Editing a helical minibinder against a DUF1508 protein

The binder covers a surface of beta strands and adjoining loops on a DUF1508 domain-containing protein from Actinomadura. Aromatic and aliphatic side chains lie across this surface, with charged groups among them. All structures and binding effects here are calculated, and only experiments could confirm them.

Target sequence: MRFQIYRSSDAAFYWRMLSRNHRIVAIAAEGFASTEEVAEAAGAVRAHAATAVIDLTSVQGGEWTWTMRLDGRRVAVSAHAYGRRLEAQAAAQRFRTGARDAEVVDKVIQIGHGGGSLAAERSHAAGVRRDWTGRDWTREGTA

Starting binder, the initial lead: SEDDYEMSDRFFERFHRFFSAFLRARRRARRRARARGLGELLELLDDALFRQFFRKWRRMIRNNNGPDEEEEEEEEQ

Co-folded model of the target and the binder:
């Protein structure tokens, strides 16, 4: 498995976990203002995944998802819903054990149209407002 | 195959648009709860919000496969 850093149309940076078969298995539970911040977040998941808390969530229709918490904060979200609870649990366990040995790929890819994404990268140095950090939402002010 | 890989990225882009909208709504809901002094309920709120997100996302995926109309009502919370 490997962490891939990507930038989305909301101009925030995220990591996603790819399996050896190039399937997306997990995603960062929040976006980040810079490549440095998202790389550190992925590194924290890699370093602490073995002791992280896994939440299994039943969704309507009898499917299951997992999320991961570090110190009470959600840090990772499954990219798939599973037909059985044990399948979701096994997937979370594979992520937990595989994350420790996962490399963080330095190359940042663009997912979707990112015409404004370059501006968002520049804004990091100023204590940045990112779309996912509430750039559109922090127009309301921040707590 | 490359087609599978490309199709995963296109599907992932739609998922991520939906996910980022959810993250904005989650941030707002958590901020409101704190303003009302409900900080100790943030974990319960977060659990409910993620359950809602997965329910709606799963419905988007199943609608491509022709799920029953009953699922639409259940996703409108």

The 77-residue binder meets the target with two helices. The first lies over the target's Tyr6, Tyr14, Arg16 and Ile27, and the second over its Val59, Thr65 and Arg74. Each mutant is built from the current lead and compared with it, and every edit is to the binder.

Mutant 1 has glutamate in place of Phe12 and histidine in place of Arg17, both in the first helix. Phe12 packs against the target's Tyr6, Arg16, Ile24 and Ile27, while Arg17 only grazes its Ser9. Predicted affinity falls sharply, and the edits are dropped. No reliable binding arrangement emerges. Putting a charge into a largely hydrophobic patch is the likelier cause, though the edits are not tested separately.

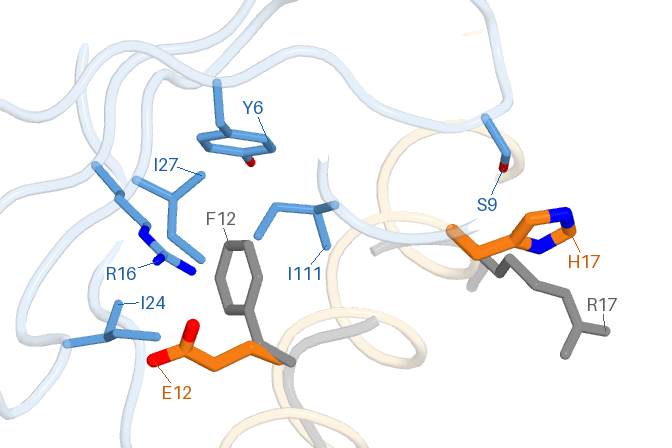
Glutamate in place of Phe12 and histidine in place of Arg17, overlaid on the earlier pose near target Tyr6, Ser9, Arg16, Ile24 and Ile27, with old side chains gray, new ones orange and target residues blue. Dashes in these pictures mark polar contacts in a single prediction; the text follows the consensus of the predictions, so the two can differ.

Mutant 2 puts alanine in place of Gln52, a second-helix residue with no lasting target contact. Predicted affinity is essentially unchanged, so the lead stays. The binder shifts, but alanine makes no contact either.

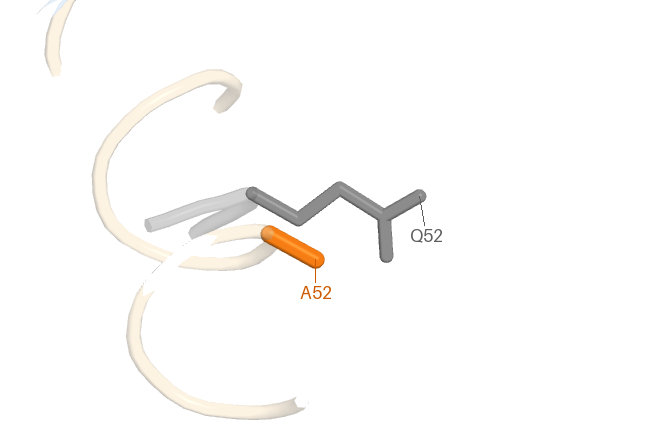
Alanine in place of Gln52, with no target residue near enough to draw.

Mutant 3 carries glutamine in place of Glu43 and histidine in place of Arg58, in the second helix. Glu43 brushes target Arg69; Arg58 rests on target Val59 and forms a salt bridge with Glu63. The modelled interaction holds steady, and neither edit is kept. Gln43 still brushes Arg69, His58 meets target Gln60 and Ala81, and binder Tyr5 reaches target Leu18. These gains may offset the lost bridge.

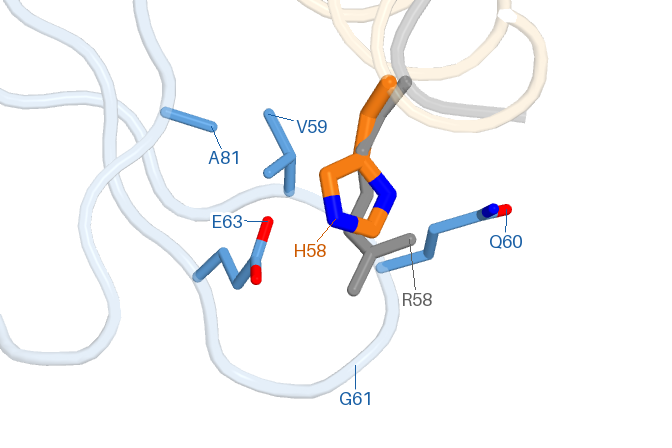
Histidine in place of Arg58, near target Val59, Gln60, Glu63 and Ala81.

Mutant 4 has phenylalanine in place of Leu23, which sits in the first helix against the target's Tyr14, Ala29 and Glu30. It is expected to be a weaker binder and is set aside. Its position on the target is too uncertain to read contacts from, but a rigid ring may fit poorly where the smaller leucine sits.

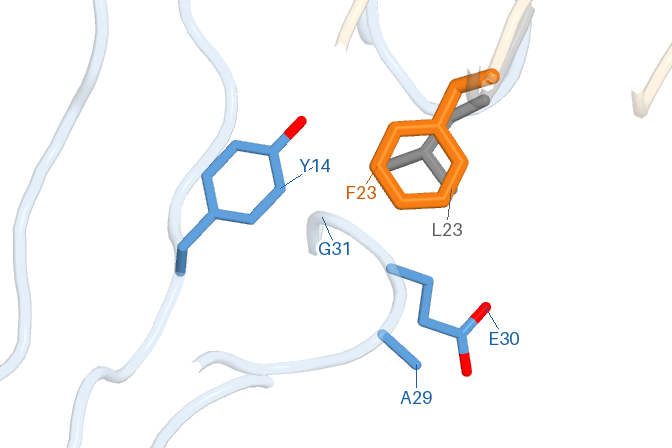
Phenylalanine in place of Leu23, overlaid on the earlier pose near target Tyr14, Ala29 and Glu30.

Mutant 5 tries valine in place of Arg51, a second-helix residue lying against target Thr57. Predicted binding stays about level, and the lead is retained. Valine scarcely reaches Thr57, while binder Arg58 gains a hydrogen bond to the backbone of target Gln60. The long side chain at 51 seems dispensable.

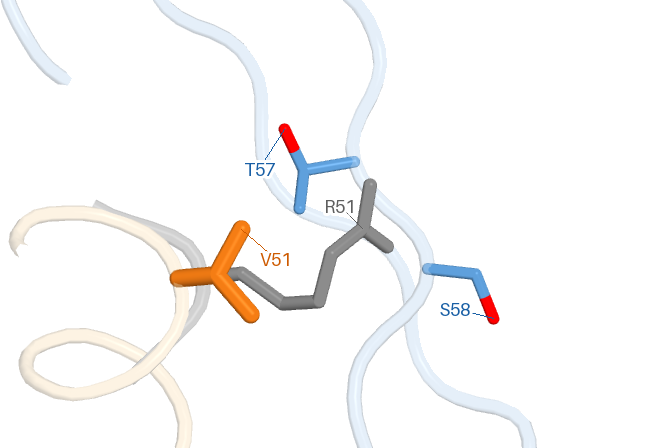
Valine in place of Arg51, near target Thr57 and Ser58.

Mutant 6 has isoleucine in place of Ser20, in the first helix, where serine only skims the target's Asp10 and Tyr14. The edit is predicted to improve binding, and this becomes the current lead. Ile20 packs against Asp10, although the binder shifts and its Phe19 leaves target Val77. The larger side chain probably fills space that serine leaves open; even a charged residue such as aspartate offers carbon atoms to pack against.

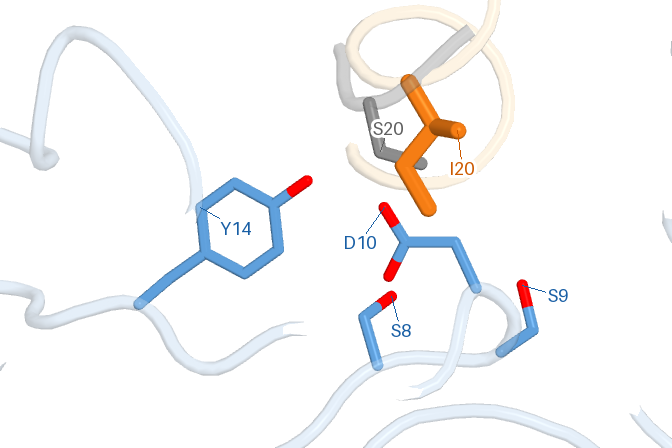
Isoleucine in place of Ser20, with the old binder overlaid on the new pose, near target Asp10 and Tyr14.

Mutant 7 puts leucine in place of both Ile20 and Phe54. Ile20 touches target Asp10, and Phe54, in the second helix, covers target Val59, Thr65 and Val77. The modelled interaction gets much weaker, so both edits are discarded. Leu20 still meets Asp10, but Leu54 loses Val77, and binder Phe50 picks up target Thr67. Losing the broad ring at 54 is a plausible cause, though the altered branching at 20 could also matter.

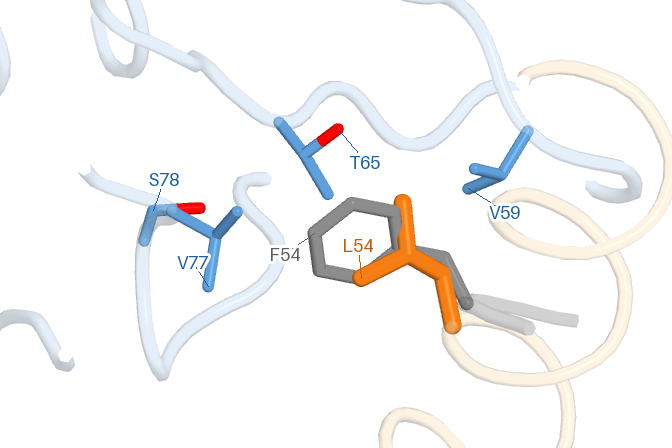
Leucine in place of Phe54, near target Val59, Thr65 and Val77.

Mutant 8 combines glutamate in place of Asp9 with tyrosine in place of Phe22, both in the first helix. In the current lead, Asp9 has no stable contact and Phe22 leans on target Trp137. Predicted affinity rises, and both edits are carried forward. Glu9 forms a salt bridge with target Arg16, as Asp9 did in the starting design, and Tyr22 hydrogen-bonds to target Arg74. Binder Phe19 regains Val77 and Phe50 meets Thr67, while Phe54 loses Val77 and binder Arg26 nears the like-charged Arg74. Glutamate's longer reach and tyrosine's hydroxyl may each help, but their shares are unknown.

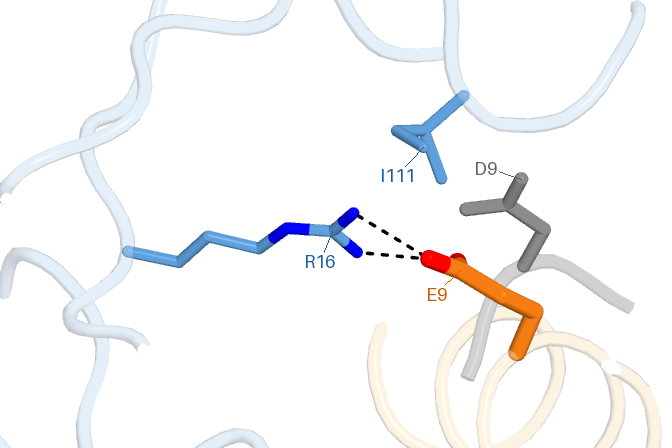
Glutamate in place of Asp9, with the old binder overlaid on the new pose, near target Arg16 and Ile111.

Mutant 9 has tyrosine in place of Arg17, now without a regular partner, and tryptophan in place of Tyr22, which hydrogen-bonds to target Arg74. The pair is predicted to impair binding severely and is not kept. Tyr17 grazes target Ser9, Trp22 finds no steady contact, and target Val77 passes from binder Phe19 to Phe54. The lost hydrogen bond may contribute, as may the bulk of the new rings.

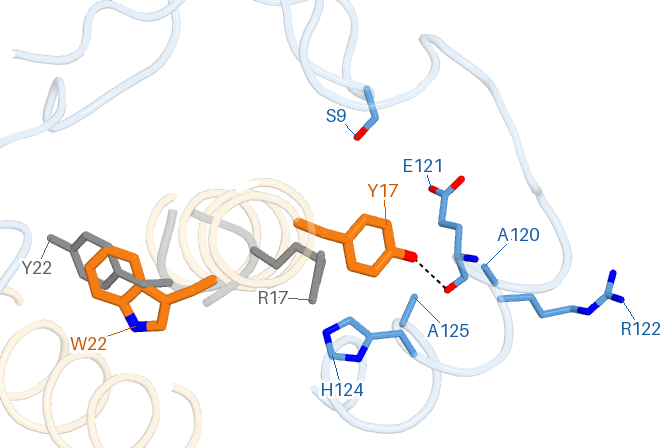
Tyrosine in place of Arg17 and tryptophan in place of Tyr22, with the old binder overlaid on the new pose, near target Ser9, Glu121, Arg122 and His124.

Mutant 10 takes isoleucine in place of the noncontacting Arg17 and tyrosine in place of Arg58, which touches target Ala81 and pairs with Glu63. This is predicted to diminish binding, leaving the lead as it is. The binder docks differently, Ile17 makes no lasting contact, and Tyr58 lies against Glu63 without a salt bridge. Since mutant 3 tolerates losing that bridge, tyrosine's bulk or the edit at 17 may be involved.

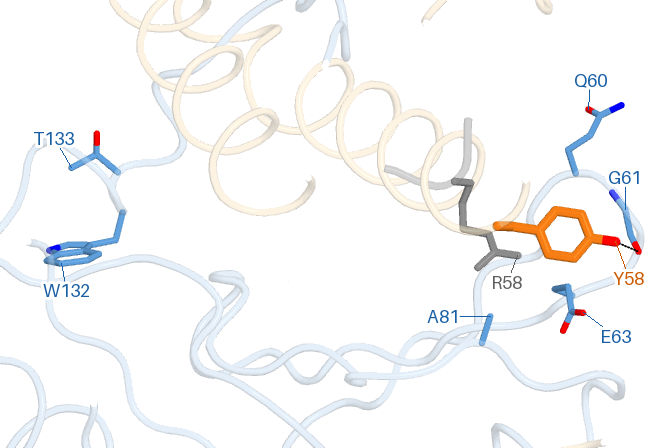
Tyrosine in place of Arg58, near target Gln60, Glu63 and Ala81.

Mutant 11 has glutamate in place of Ser8 and tryptophan in place of Phe54. Ser8, early in the first helix, just reaches target Ile24; Phe54 now rests on target Val59, Thr65 and Ala81. The mutant is expected to be a stronger binder and becomes the current lead. Glu8 forms a salt bridge with target Arg23 and a hydrogen bond to the backbone of Ile24. Trp54 keeps the old ring's partners and adds target His80. Binder His16 and Arg55 gain target Ile111 and Gln60 respectively, while Phe15 leaves target Ile27 and Arg26 moves away from Arg74. Charge pairing and a wider ring could both contribute.

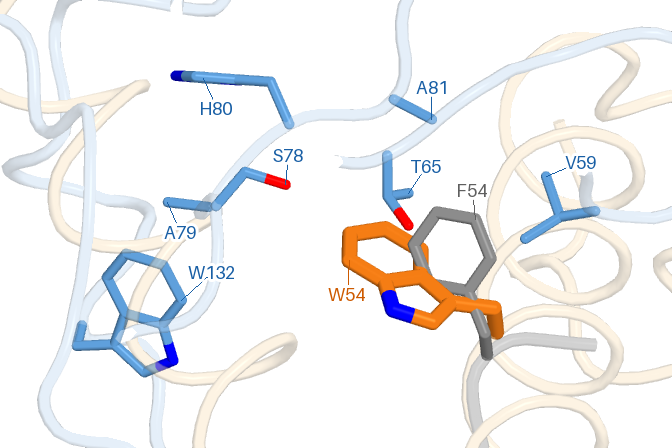
Tryptophan in place of Phe54, near target Val59, Thr65, His80 and Ala81.

Mutant 12 puts lysine in place of Arg24, a first-helix residue at the fringe of target Asp10. Predicted affinity hardly moves, and the edit is not adopted. Lysine preserves the charge and has no steady partner, so little seems to be lost.

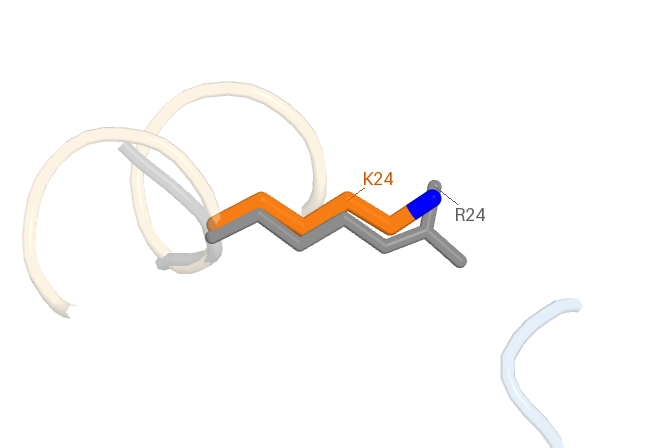
Lysine in place of Arg24, with the old binder overlaid on the new pose and no target residue near enough to draw.

Mutant 13 has leucine in place of Ala33 and alanine in place of Leu42, one in each helix and neither in steady contact with the target. It is expected to bind about as well as the current lead, which stays. Both new side chains likewise remain outside the interface.

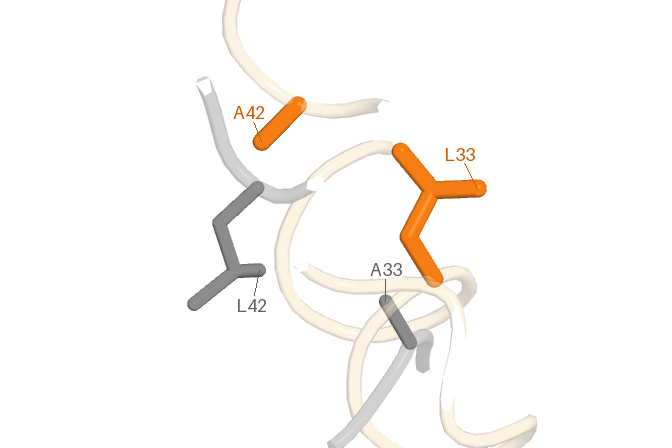
Leucine in place of Ala33 and alanine in place of Leu42, with no target residue near enough to draw.

Mutant 14 introduces glutamate in place of Ala48, a second-helix residue with no target partner. The modelled interaction is much the same, so the edit is left out. Glu48 finds no partner either, and a new contact between binder Arg58 and target Gln60 brings no evident benefit.

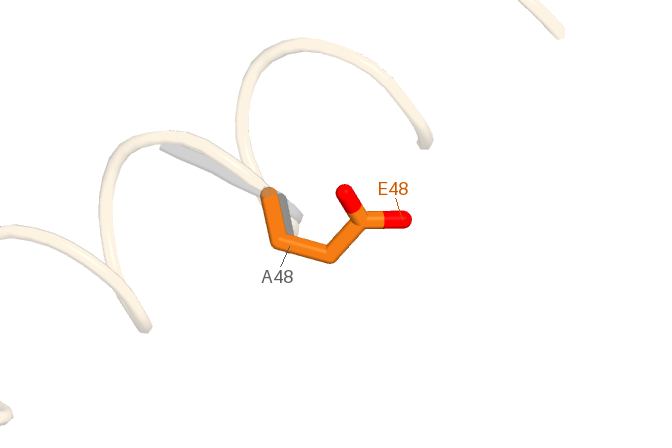
Glutamate in place of Ala48, with no target residue near enough to draw.

Mutant 15 puts glutamate in place of both Asp3, at the start of the first helix, and Ala48. Neither old residue engages the target. No appreciable change in binding is predicted, and the lead stands. The glutamates make no stable contacts, which probably explains the indifference.

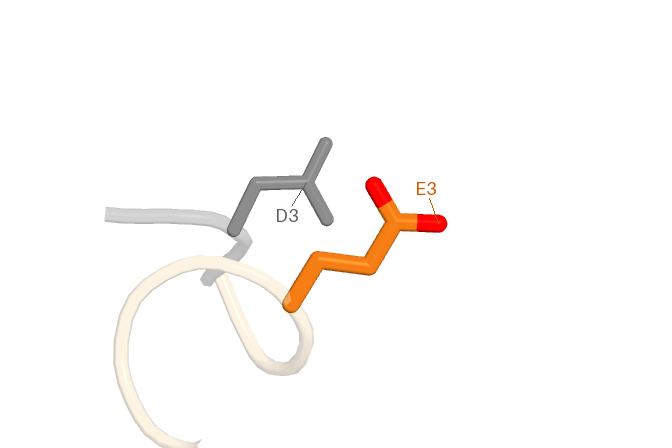
Glutamate in place of Asp3, with no target residue near enough to draw.

Mutant 16 has arginine in place of Glu75, in the binder's acidic tail and without a regular target contact. Predicted affinity stays level, and the edit is not kept. Arg75 is also unpaired, so reversing this charge appears to matter little.

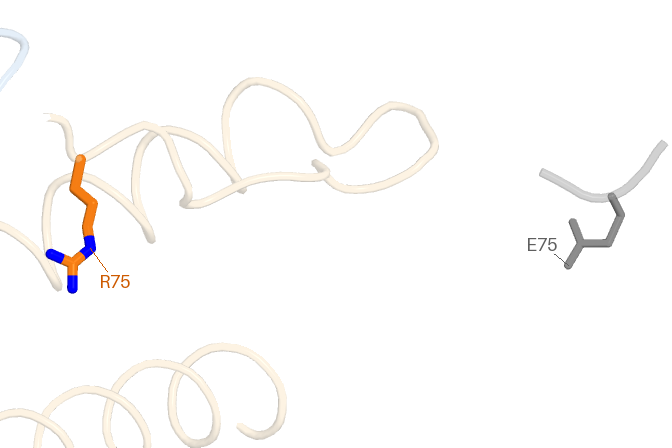
Arginine in place of Glu75, with the old binder overlaid on the new pose and no target residue near enough to draw.

Mutant 17 joins valine in place of Arg51 with alanine in place of the noncontacting Gln52. Arg51 now both packs against target Thr57 and hydrogen-bonds to the backbone of Ser58. The modelled interaction is about as strong as before, and the lead is unchanged. Val51 only skims those residues, Ala52 has no partner, and binder His16 loses target Ile111. As in mutant 5, Arg51's contacts appear to add little.

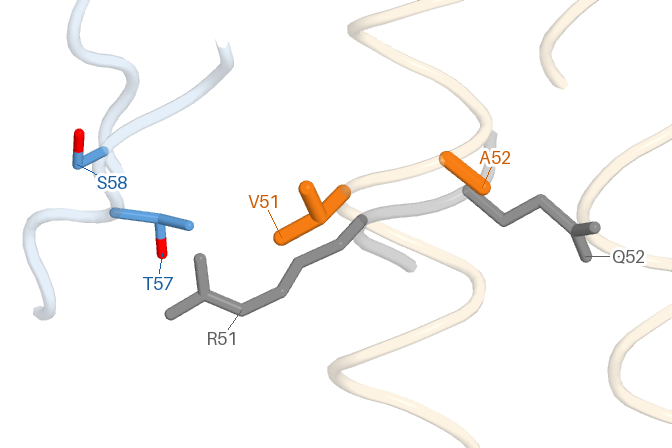
Valine in place of Arg51 and alanine in place of Gln52, near target Thr57 and Ser58.

Mutant 18 has glutamate in place of Ala48 and leucine in place of Glu76, a tail residue; neither has a lasting target contact. Predicted binding is similar, and the edits are not taken up. The binder shifts, but both positions stay out of the interface.

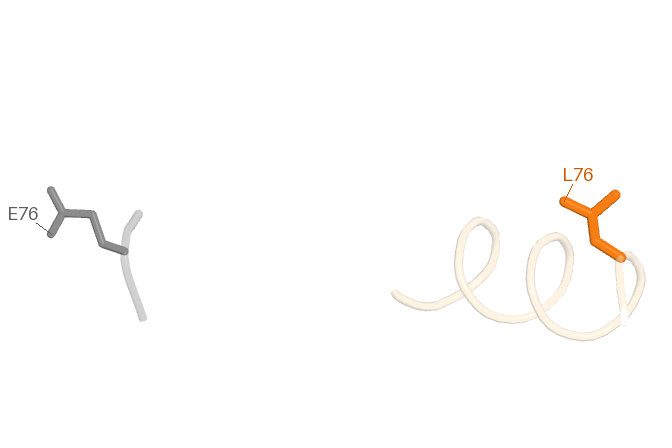
Leucine in place of Glu76, with the old binder overlaid on the new pose and no target residue near enough to draw.

The best design overall is mutant 11, which differs from the start by Glu8, Glu9, Ile20, Tyr22 and Trp54. It is expected to be a far stronger binder than the starting design, and its interface is modelled with confidence.

Final sequence: SEDDYEMEERFFERFHRFFIAYLRARRRARRRARARGLGELLELLDDALFRQFWRKWRRMIRNNNGPDEEEEEEEEQ

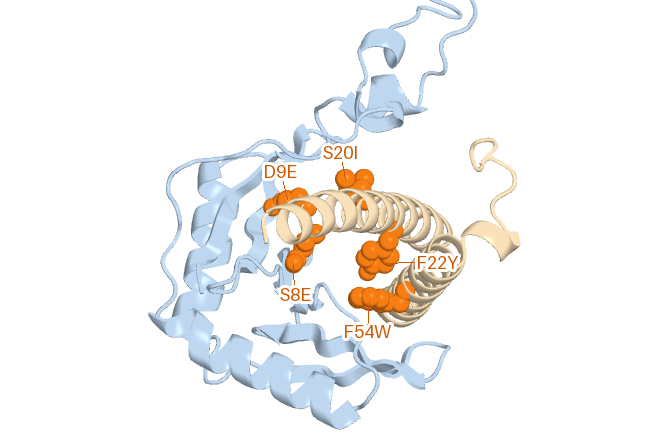
The whole final complex, with the target pale blue, the binder pale orange and side chains that differ from the start shown as orange spheres.

The predictions favor hydrophobic coverage of the strands, supported by acidic side chains that reach the target's arginines. On the first helix, they favor an aromatic at 12 over target Tyr6, Ile24 and Ile27, isoleucine at 20 against Asp10, and leucine at 23 beside Tyr14. On the second, they favor a broad ring at 54 over target Val59, Thr65 and His80. Glutamates at binder positions 8 and 9 pair with target Arg23 and Arg16. Tyr22 is part of a favorable pair of edits, but its hydrogen bond is not among the final contacts. Of the adopted edits, only Ile20 is tested alone.

Several unedited binder residues also carry the modelled interface: His16 hydrogen-bonds to target Tyr6 and Ser8, Phe19 and Phe50 pack on target Val77, and Asp46 and Asp47 pair with target Arg74. The predictions argue against phenylalanine at 23 and, from paired edits only, against a charge at 12, tryptophan at 22, leucine at 54 and tyrosine at 58. Every mutant replacing Arg17 also loses predicted affinity, always alongside another edit, so keeping it is prudent. The other edits outside the interface, including those in the tail, make little predicted difference.